# Fitting a nanobody to a bacterial JAB domain-containing protein

A binder to this site on a bacterial JAB domain-containing protein must cope with mixed chemistry. Small hydrophobic side chains on a helix lie beside loops bearing aspartates and exposed backbone. Covering the nonpolar surface releases water, but any polar group buried along the way needs a new partner.

Target sequence: MKDLFDYYEGEQERCGLIIDGAIFETPNVHPDPKEGFEIDAADVVRYIDQIEGIWHTHPGASSVLSGADKAYMEMWPDVSHFIVGLEGITEYKVENGVVLDANHIPR

Starting nanobody (VHH): EVQLVESGGGTVQPGGSLRLSCEVSGTGFKVYAMGWDRQAPGKQRELVATIFFRGSTKYADSVKGRFAISRDKDKNTVYLEMNNLKPEDTAVYYCDVKYFDYETEEEYDSWGQGTQVTVSS

Computed backbone of the complex, before any changes:
């Protein structure tokens, strides 16, 4: 997933899906895209059987999850979650309702 | 339109067991999470257990180890196995589903009319 670094650009959070090993960007439909991300539910459900991961970027910040990120991951526990930050990419997984750091890819 | 039918409630002694069922029927939507909430008299509704589309589960701390949620993928049915029941488990149990409606292109929560579980000596 080192190719996610290519999406670490601009001042707004970017987000998307990982389907069959490929990275797909989706529009960030959050009302305040500098402060958060939102993927249109239609996109998530359309690909729900194929999604391997969900990713987003933290412009100017680390790959450490926020409280909002944690809540989002808890709603979608069957996929990997990737946050792209200044220092690298952190993969999070949900096991038994608990969000855990699963992997880290340094810059 | 989503229709939910709960069953399996009743009255049991402390330490007893019950199995709740919820059948989800209708067309034009995709269910991606199913579960159970409960509401005891004079208390707020609380999450009991959820099972997600690919089988991940989440439980309230108060029921971990005693309750087990499962689903029949072919019949769009969710079950709650309740073991070692305590008086504190007395409540109306509601089936809850999260779904995406293809026509409105929106996400919704829906829940049934509830089934009573009473644990009394």
């Amino acid at each position: 997933m080192k190719d996610l670094f290519d999406y670490y650009e601009g001042e707004q959070e970017r987000c998307g899906l990982i389907i069959d090993g490929a990275i797909f960007e989706t529009p960030n439909v959050h009302p305040d895209p500098k402060e958060g991300f939102e993927i249109d539910a239609a996109d998530v459900v359309r690909y729900i059987d194929q999604i391997e991961g969900i990713w987003h970027t933290h412009p100017g910040a680390s790959s450490v999850l926020s409280g909002a990120d944690k809540a989002y991951m808890e709603m979608w526990p069957d996929v990997s979650h990737f946050i792209v930050g200044l220092e690298g990419i952190t993969e999070y997984k949900v096991e038994n309702g608990v969000v855990l750091d699963a992997n880290h890819i340094p810059r | 339109e989503v229709q939910l039918v709960e069953s399996g409630g009743g009255t049991v002694q402390p330490g007893g067991s019950l199995r709740l069922s919820c059948e989800v029927s209708g067309t034009g939507f995709k269910v991606y999470a199913m579960g159970w909430d409960r509401q005891a008299p004079g208390k707020q509704r609380e999450l009991v257990a959820t099972i997600f589309f690919r089988g991940s589960t989440k439980y309230a701390d108060s029921v971990k180890g005693r309750f087990a949620i499962s689903r029949d993928k072919d019949k769009n049915t969710v079950y709650l196995e309740m073991n070692n029941l305590k008086p504190e488990d007395t409540a109306v149990y509601y089936c809850d589903v999260k779904y995406f409606d293809y026509e409105t292109e929106e996400e919704y929560d829906s829940w049934g009319q509830g089934t009573q579980v009473t644990v009394s000596s």

Residues are numbered sequentially along each chain, not by an antibody scheme, and belong to the nanobody unless marked as the target's. Every structure and outcome here is computed rather than measured.

At the outset, CDR1 residues K30 and Y32 touch target V45, I48 and W76. CDR2 meets the target loops around D49 and P77, while F100 in CDR3 covers target A41, A42 and V45. Each mutant is built from, and compared with, the current lead, initially the starting nanobody.

## Around target V45 and I48

Y102P is predicted to make the nanobody bind worse. Y102 only grazes target V45, yet with proline the model cannot place the nanobody reliably. So slight a contact hardly explains this; proline may restrict the shape of CDR3.

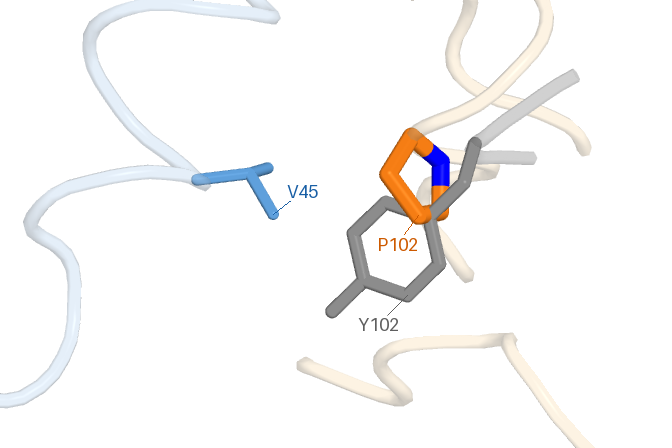
Y102P overlaid on the earlier pose near target V45, with the old side chain gray, the new one orange and target residues blue. Only one of the repeated predictions is pictured each time, with dashes for its possible hydrogen bonds; the text goes by what most predictions agree on, which may be fewer bonds.

Y32L + F53Y improves predicted binding and becomes the current lead. Y32 rests on target I48 and W76, whereas L32 meets target V45. Y53 keeps the phenylalanine's packing against target I48 and D49 and adds a hydrogen bond to D49, whose carboxylate suits a hydroxyl donor. K30 also reaches target I48, while R54 loses its bond to the backbone of target D49. The new hydrogen bond plausibly helps, but neither mutation can be credited alone.

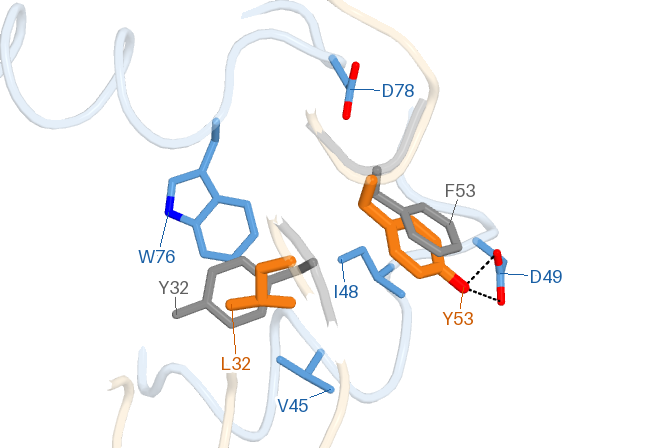
Y32L + F53Y with target V45, I48, D49, W76 and D78.

## The CDR2 face and its neighbors

For F52L, the calculation suggests far poorer binding. F52 lies against target P77, and the leucine mutant has no dependable pose. Proline rings pack well on aromatic faces, so hydrophobicity alone is probably insufficient here.

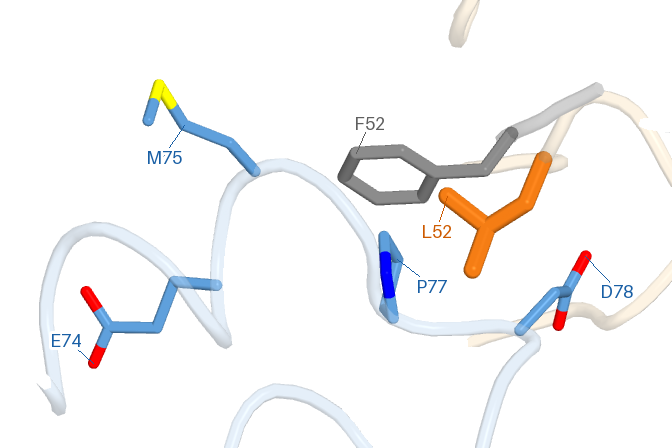
F52L with target E74, M75, P77 and D78.

With F52R + F100R, predicted affinity falls sharply. The rings covering target P77 and target A41, A42 and V45 both give way to flexible, charged side chains, and no convincing complex forms. Burying charge against nonpolar surface is probably costly, although the blame cannot be apportioned.

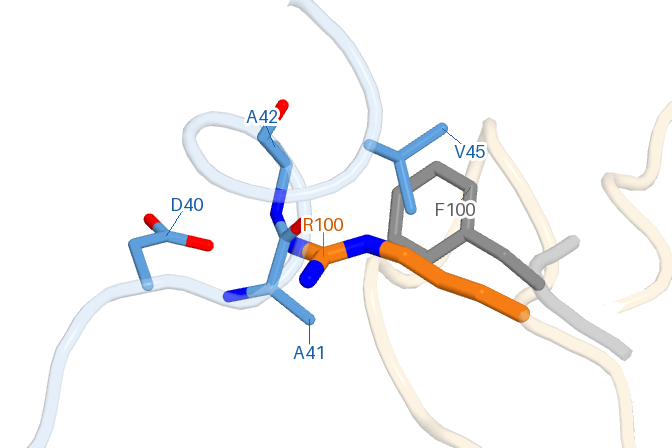
F100R from the double mutant, overlaid on the earlier pose near target D40, A41, A42 and V45.

K58L makes the nanobody a much poorer predicted binder. K58 packs against target G97, and with leucine the placement becomes uncertain. That modest contact leaves the size of the loss unexplained, though lysine's reach or charge may matter on this acidic target.

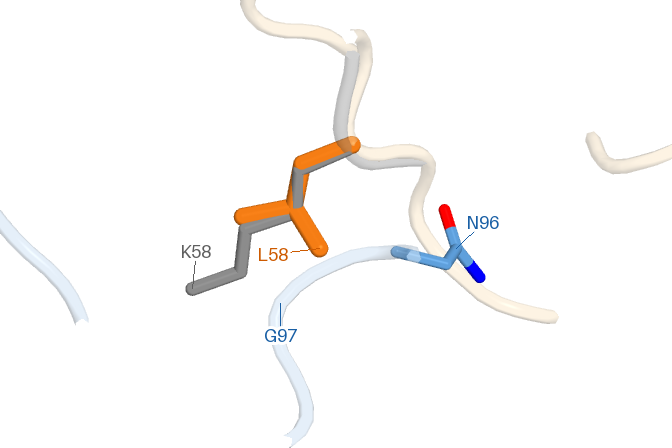
K58L overlaid on the earlier pose near target N96 and G97.

## CDR3 and the contacts near target D49

E105D has essentially no effect on predicted binding. Neither side chain touches the target consistently, and shortening this CDR3 residue preserves its charge. The mutation is not carried forward.

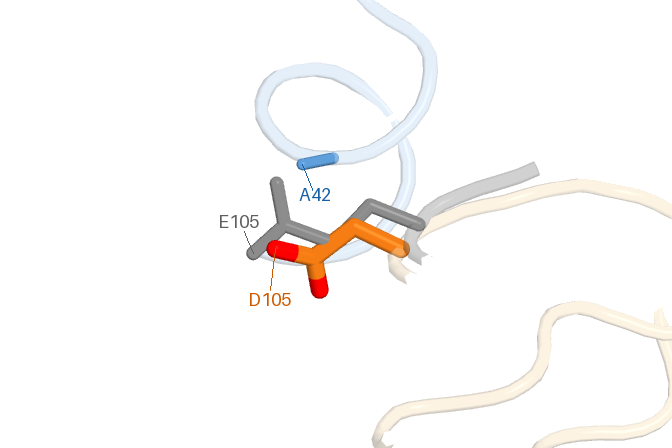
E105D near target A42.

Modelling Y53S suggests far weaker binding. Y53 both packs on target I48 and D49 and hydrogen-bonds to D49; the serine mutant finds no trustworthy pose. Serine retains a hydroxyl, but presumably lacks the ring needed to cover the surface and carry that hydroxyl to its partner.

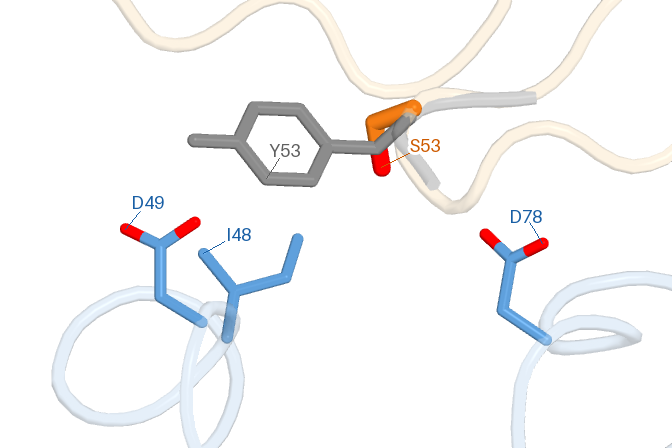
Y53S overlaid on the earlier pose near target I48, D49 and D78.

Predicted affinity drops steeply with F100V. Phenylalanine spans target A41, A42 and V45, whereas valine leaves the binding mode unresolved. Alanines project very little from a helix, so the binder probably has to supply the bulk.

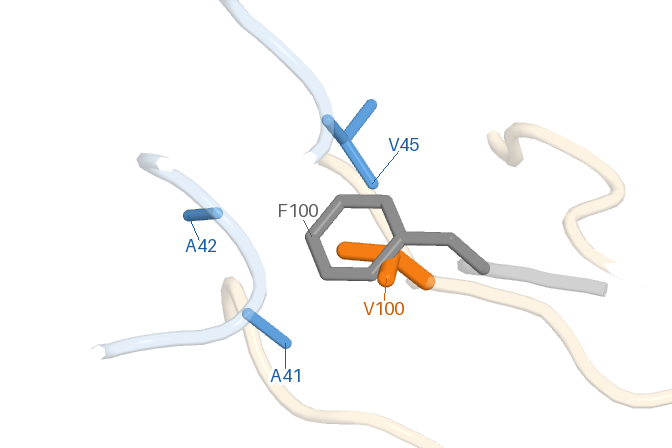
F100V with target A41, A42 and V45.

R54Y + F100P is expected to make the nanobody bind far worse. In the current lead, R54 hydrogen-bonds to the backbone of target I51, packs on target D78 and bonds to it through its own backbone. Tyrosine lacks arginine's charge and array of donors, while proline removes the ring over the target helix. Either change could account for the unreliable complex.

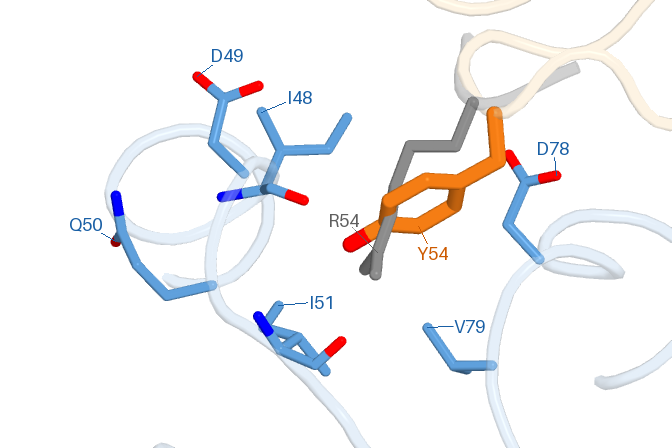
R54Y from the double mutant, overlaid on the earlier pose near target I48, D49, I51 and D78.

F100L greatly weakens predicted binding. Although larger than valine, leucine also yields no credible pose in place of the ring on target A41, A42 and V45. This patch appears to need a broad, flat face.

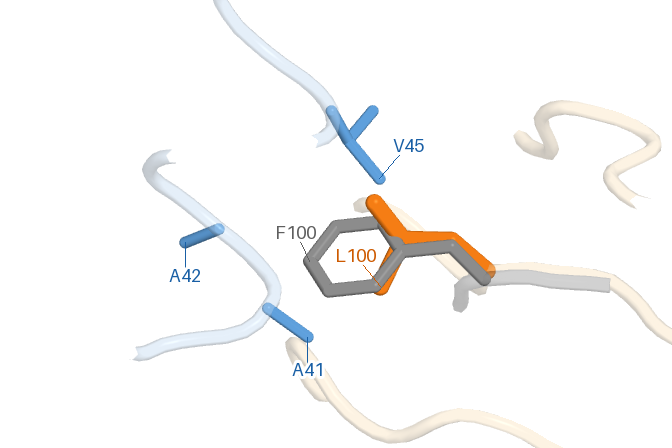
F100L overlaid on the earlier pose near target A41, A42 and V45.

## CDR1 and the polar loop contacts

The calculation for K30L suggests better binding, and this mutant becomes the current lead. Leucine touches the same target residues as lysine, V45 and I48, and Y102 now packs on target V45 too. The likely advantage is a nonpolar side chain on a nonpolar surface, with no charged group to keep hydrated. The same substitution fares very differently at position 58, so the surroundings matter.

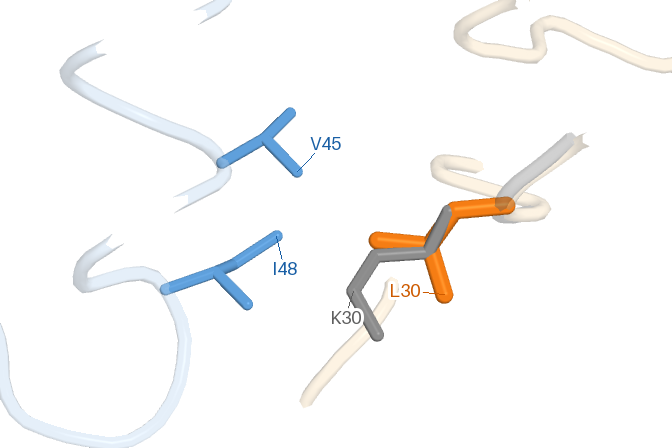
K30L with target V45 and I48.

With R54N, predicted affinity is far lower. In the current lead, arginine hydrogen-bonds to the backbone of target I48 and I51 while lying against target D78. With asparagine, the model settles on no clear arrangement. Its amide can donate hydrogen bonds, but is probably too short to bridge these loops, and it offers no positive charge.

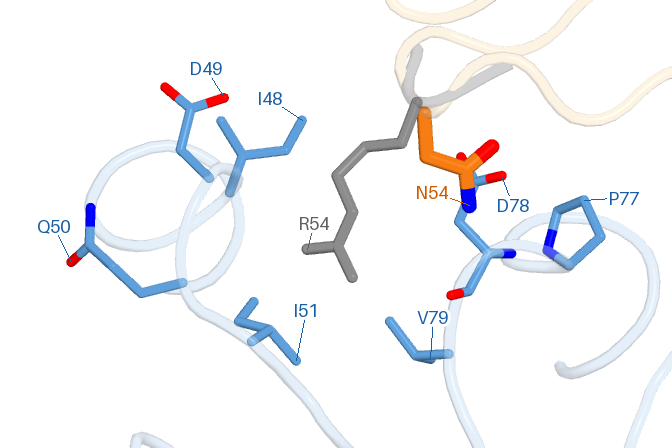
R54N overlaid on the earlier pose near target I48, I51 and D78.

T57S + Y102L makes the nanobody bind worse in the model. T57 brushes target N96, and serine brushes both N96 and G97. L102 loses the tyrosine's hold on target V45, and the backbone of Y59 loses its hydrogen bond to target N96. Both edges of the interface seem to loosen, so neither mutation can be singled out.

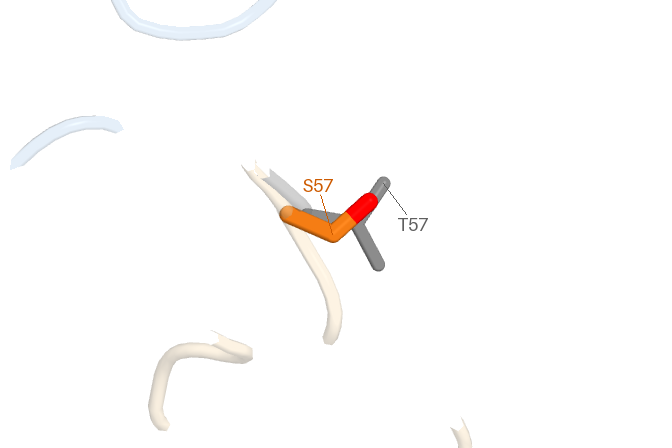
T57S from the double mutant, with no target residue close enough to be drawn.

## Rings over the target helix and P77

Y59I + F100W leaves predicted binding about the same and is not kept. W100 covers target A41, A42 and V45 as phenylalanine does, consistent with a preference for aromatic side chains. I59 lacks the backbone bond to target N96, and Y102 no longer packs on target V45. A gain at one position could be masking a loss at the other.

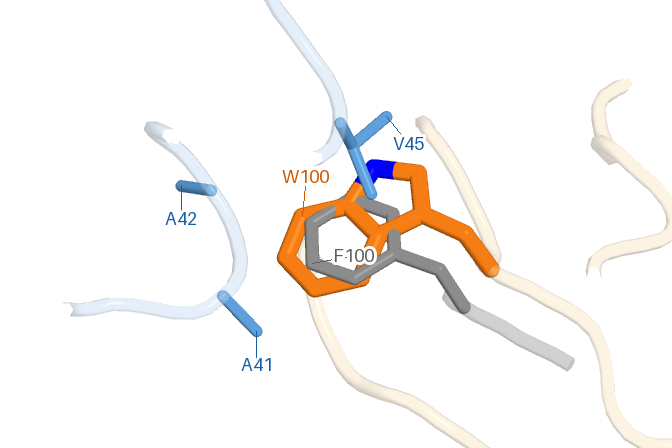
F100W from the double mutant, with target A41, A42 and V45.

Modelling F52W suggests better binding, making it the current lead. Tryptophan rests on target P77 just as phenylalanine does, with no new partner. Its broader ring probably covers the proline more fully, which also fits the poor showing of leucine here.

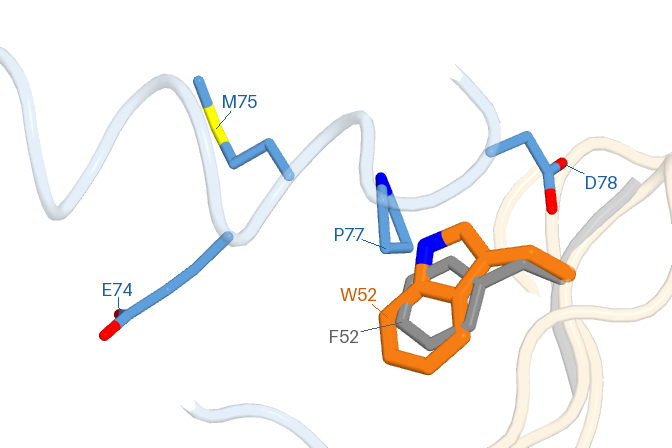
F52W with target E74, M75, P77 and D78.

Predicted affinity falls a long way with F100V + Y102L. V100 keeps target V45 but no longer reaches A41 or A42, L102 merely skims target V45, and E105 comes to rest on target A42. The helix appears poorly covered without the rings. F100V alone is very damaging in an earlier lead and may explain much of this loss.

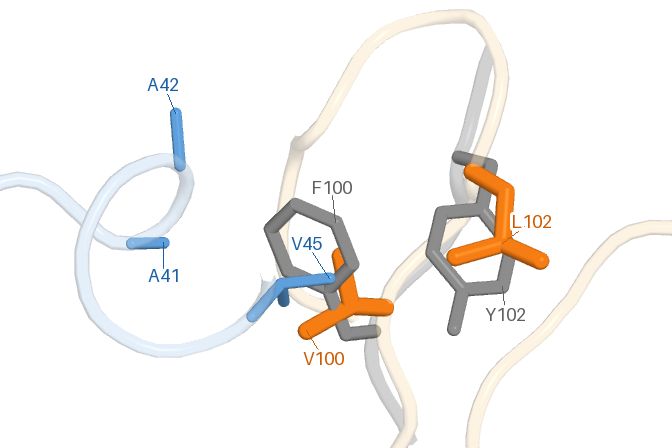
F100V + Y102L with target A41, A42 and V45.

## The assembled interface

The best design carries K30L + Y32L + F52W + F53Y. It has a confidently modelled interface and is predicted to bind far better than the starting nanobody. In its final model, L30 lies on target I48 and L32 on target W76.

Final sequence: EVQLVESGGGTVQPGGSLRLSCEVSGTGFLVLAMGWDRQAPGKQRELVATIWYRGSTKYADSVKGRFAISRDKDKNTVYLEMNNLKPEDTAVYYCDVKYFDYETEEEYDSWGQGTQVTVSS

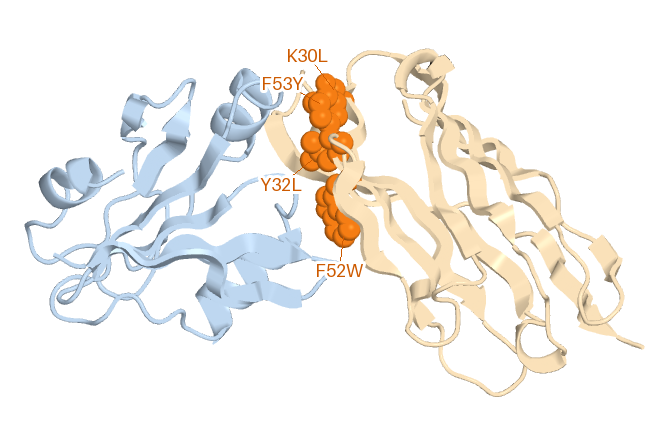
The whole final complex, with the target pale blue, the nanobody pale orange and side chains that differ from the start as orange spheres.

The predictions favor aromatic faces at three positions: phenylalanine, or possibly tryptophan, at 100 over target A41, A42 and V45; tryptophan at 52 on target P77; and tyrosine at 53, packing on target I48 and bonding to D49. Near target V45 and I48, they prefer leucine to lysine at 30 and support retaining Y102. L32 is compatible, though never tested alone.

On the polar side, they favor the long, positive R54, bonded to the backbone of target I48 and I51, and K58 beside target N96 and G97. S56, never varied, adds hydrogen bonds to target P77 and D78. The changes they argue against are replacing the central rings with small, aliphatic or charged side chains, shortening R54, exchanging K58 for leucine, and putting proline at 102.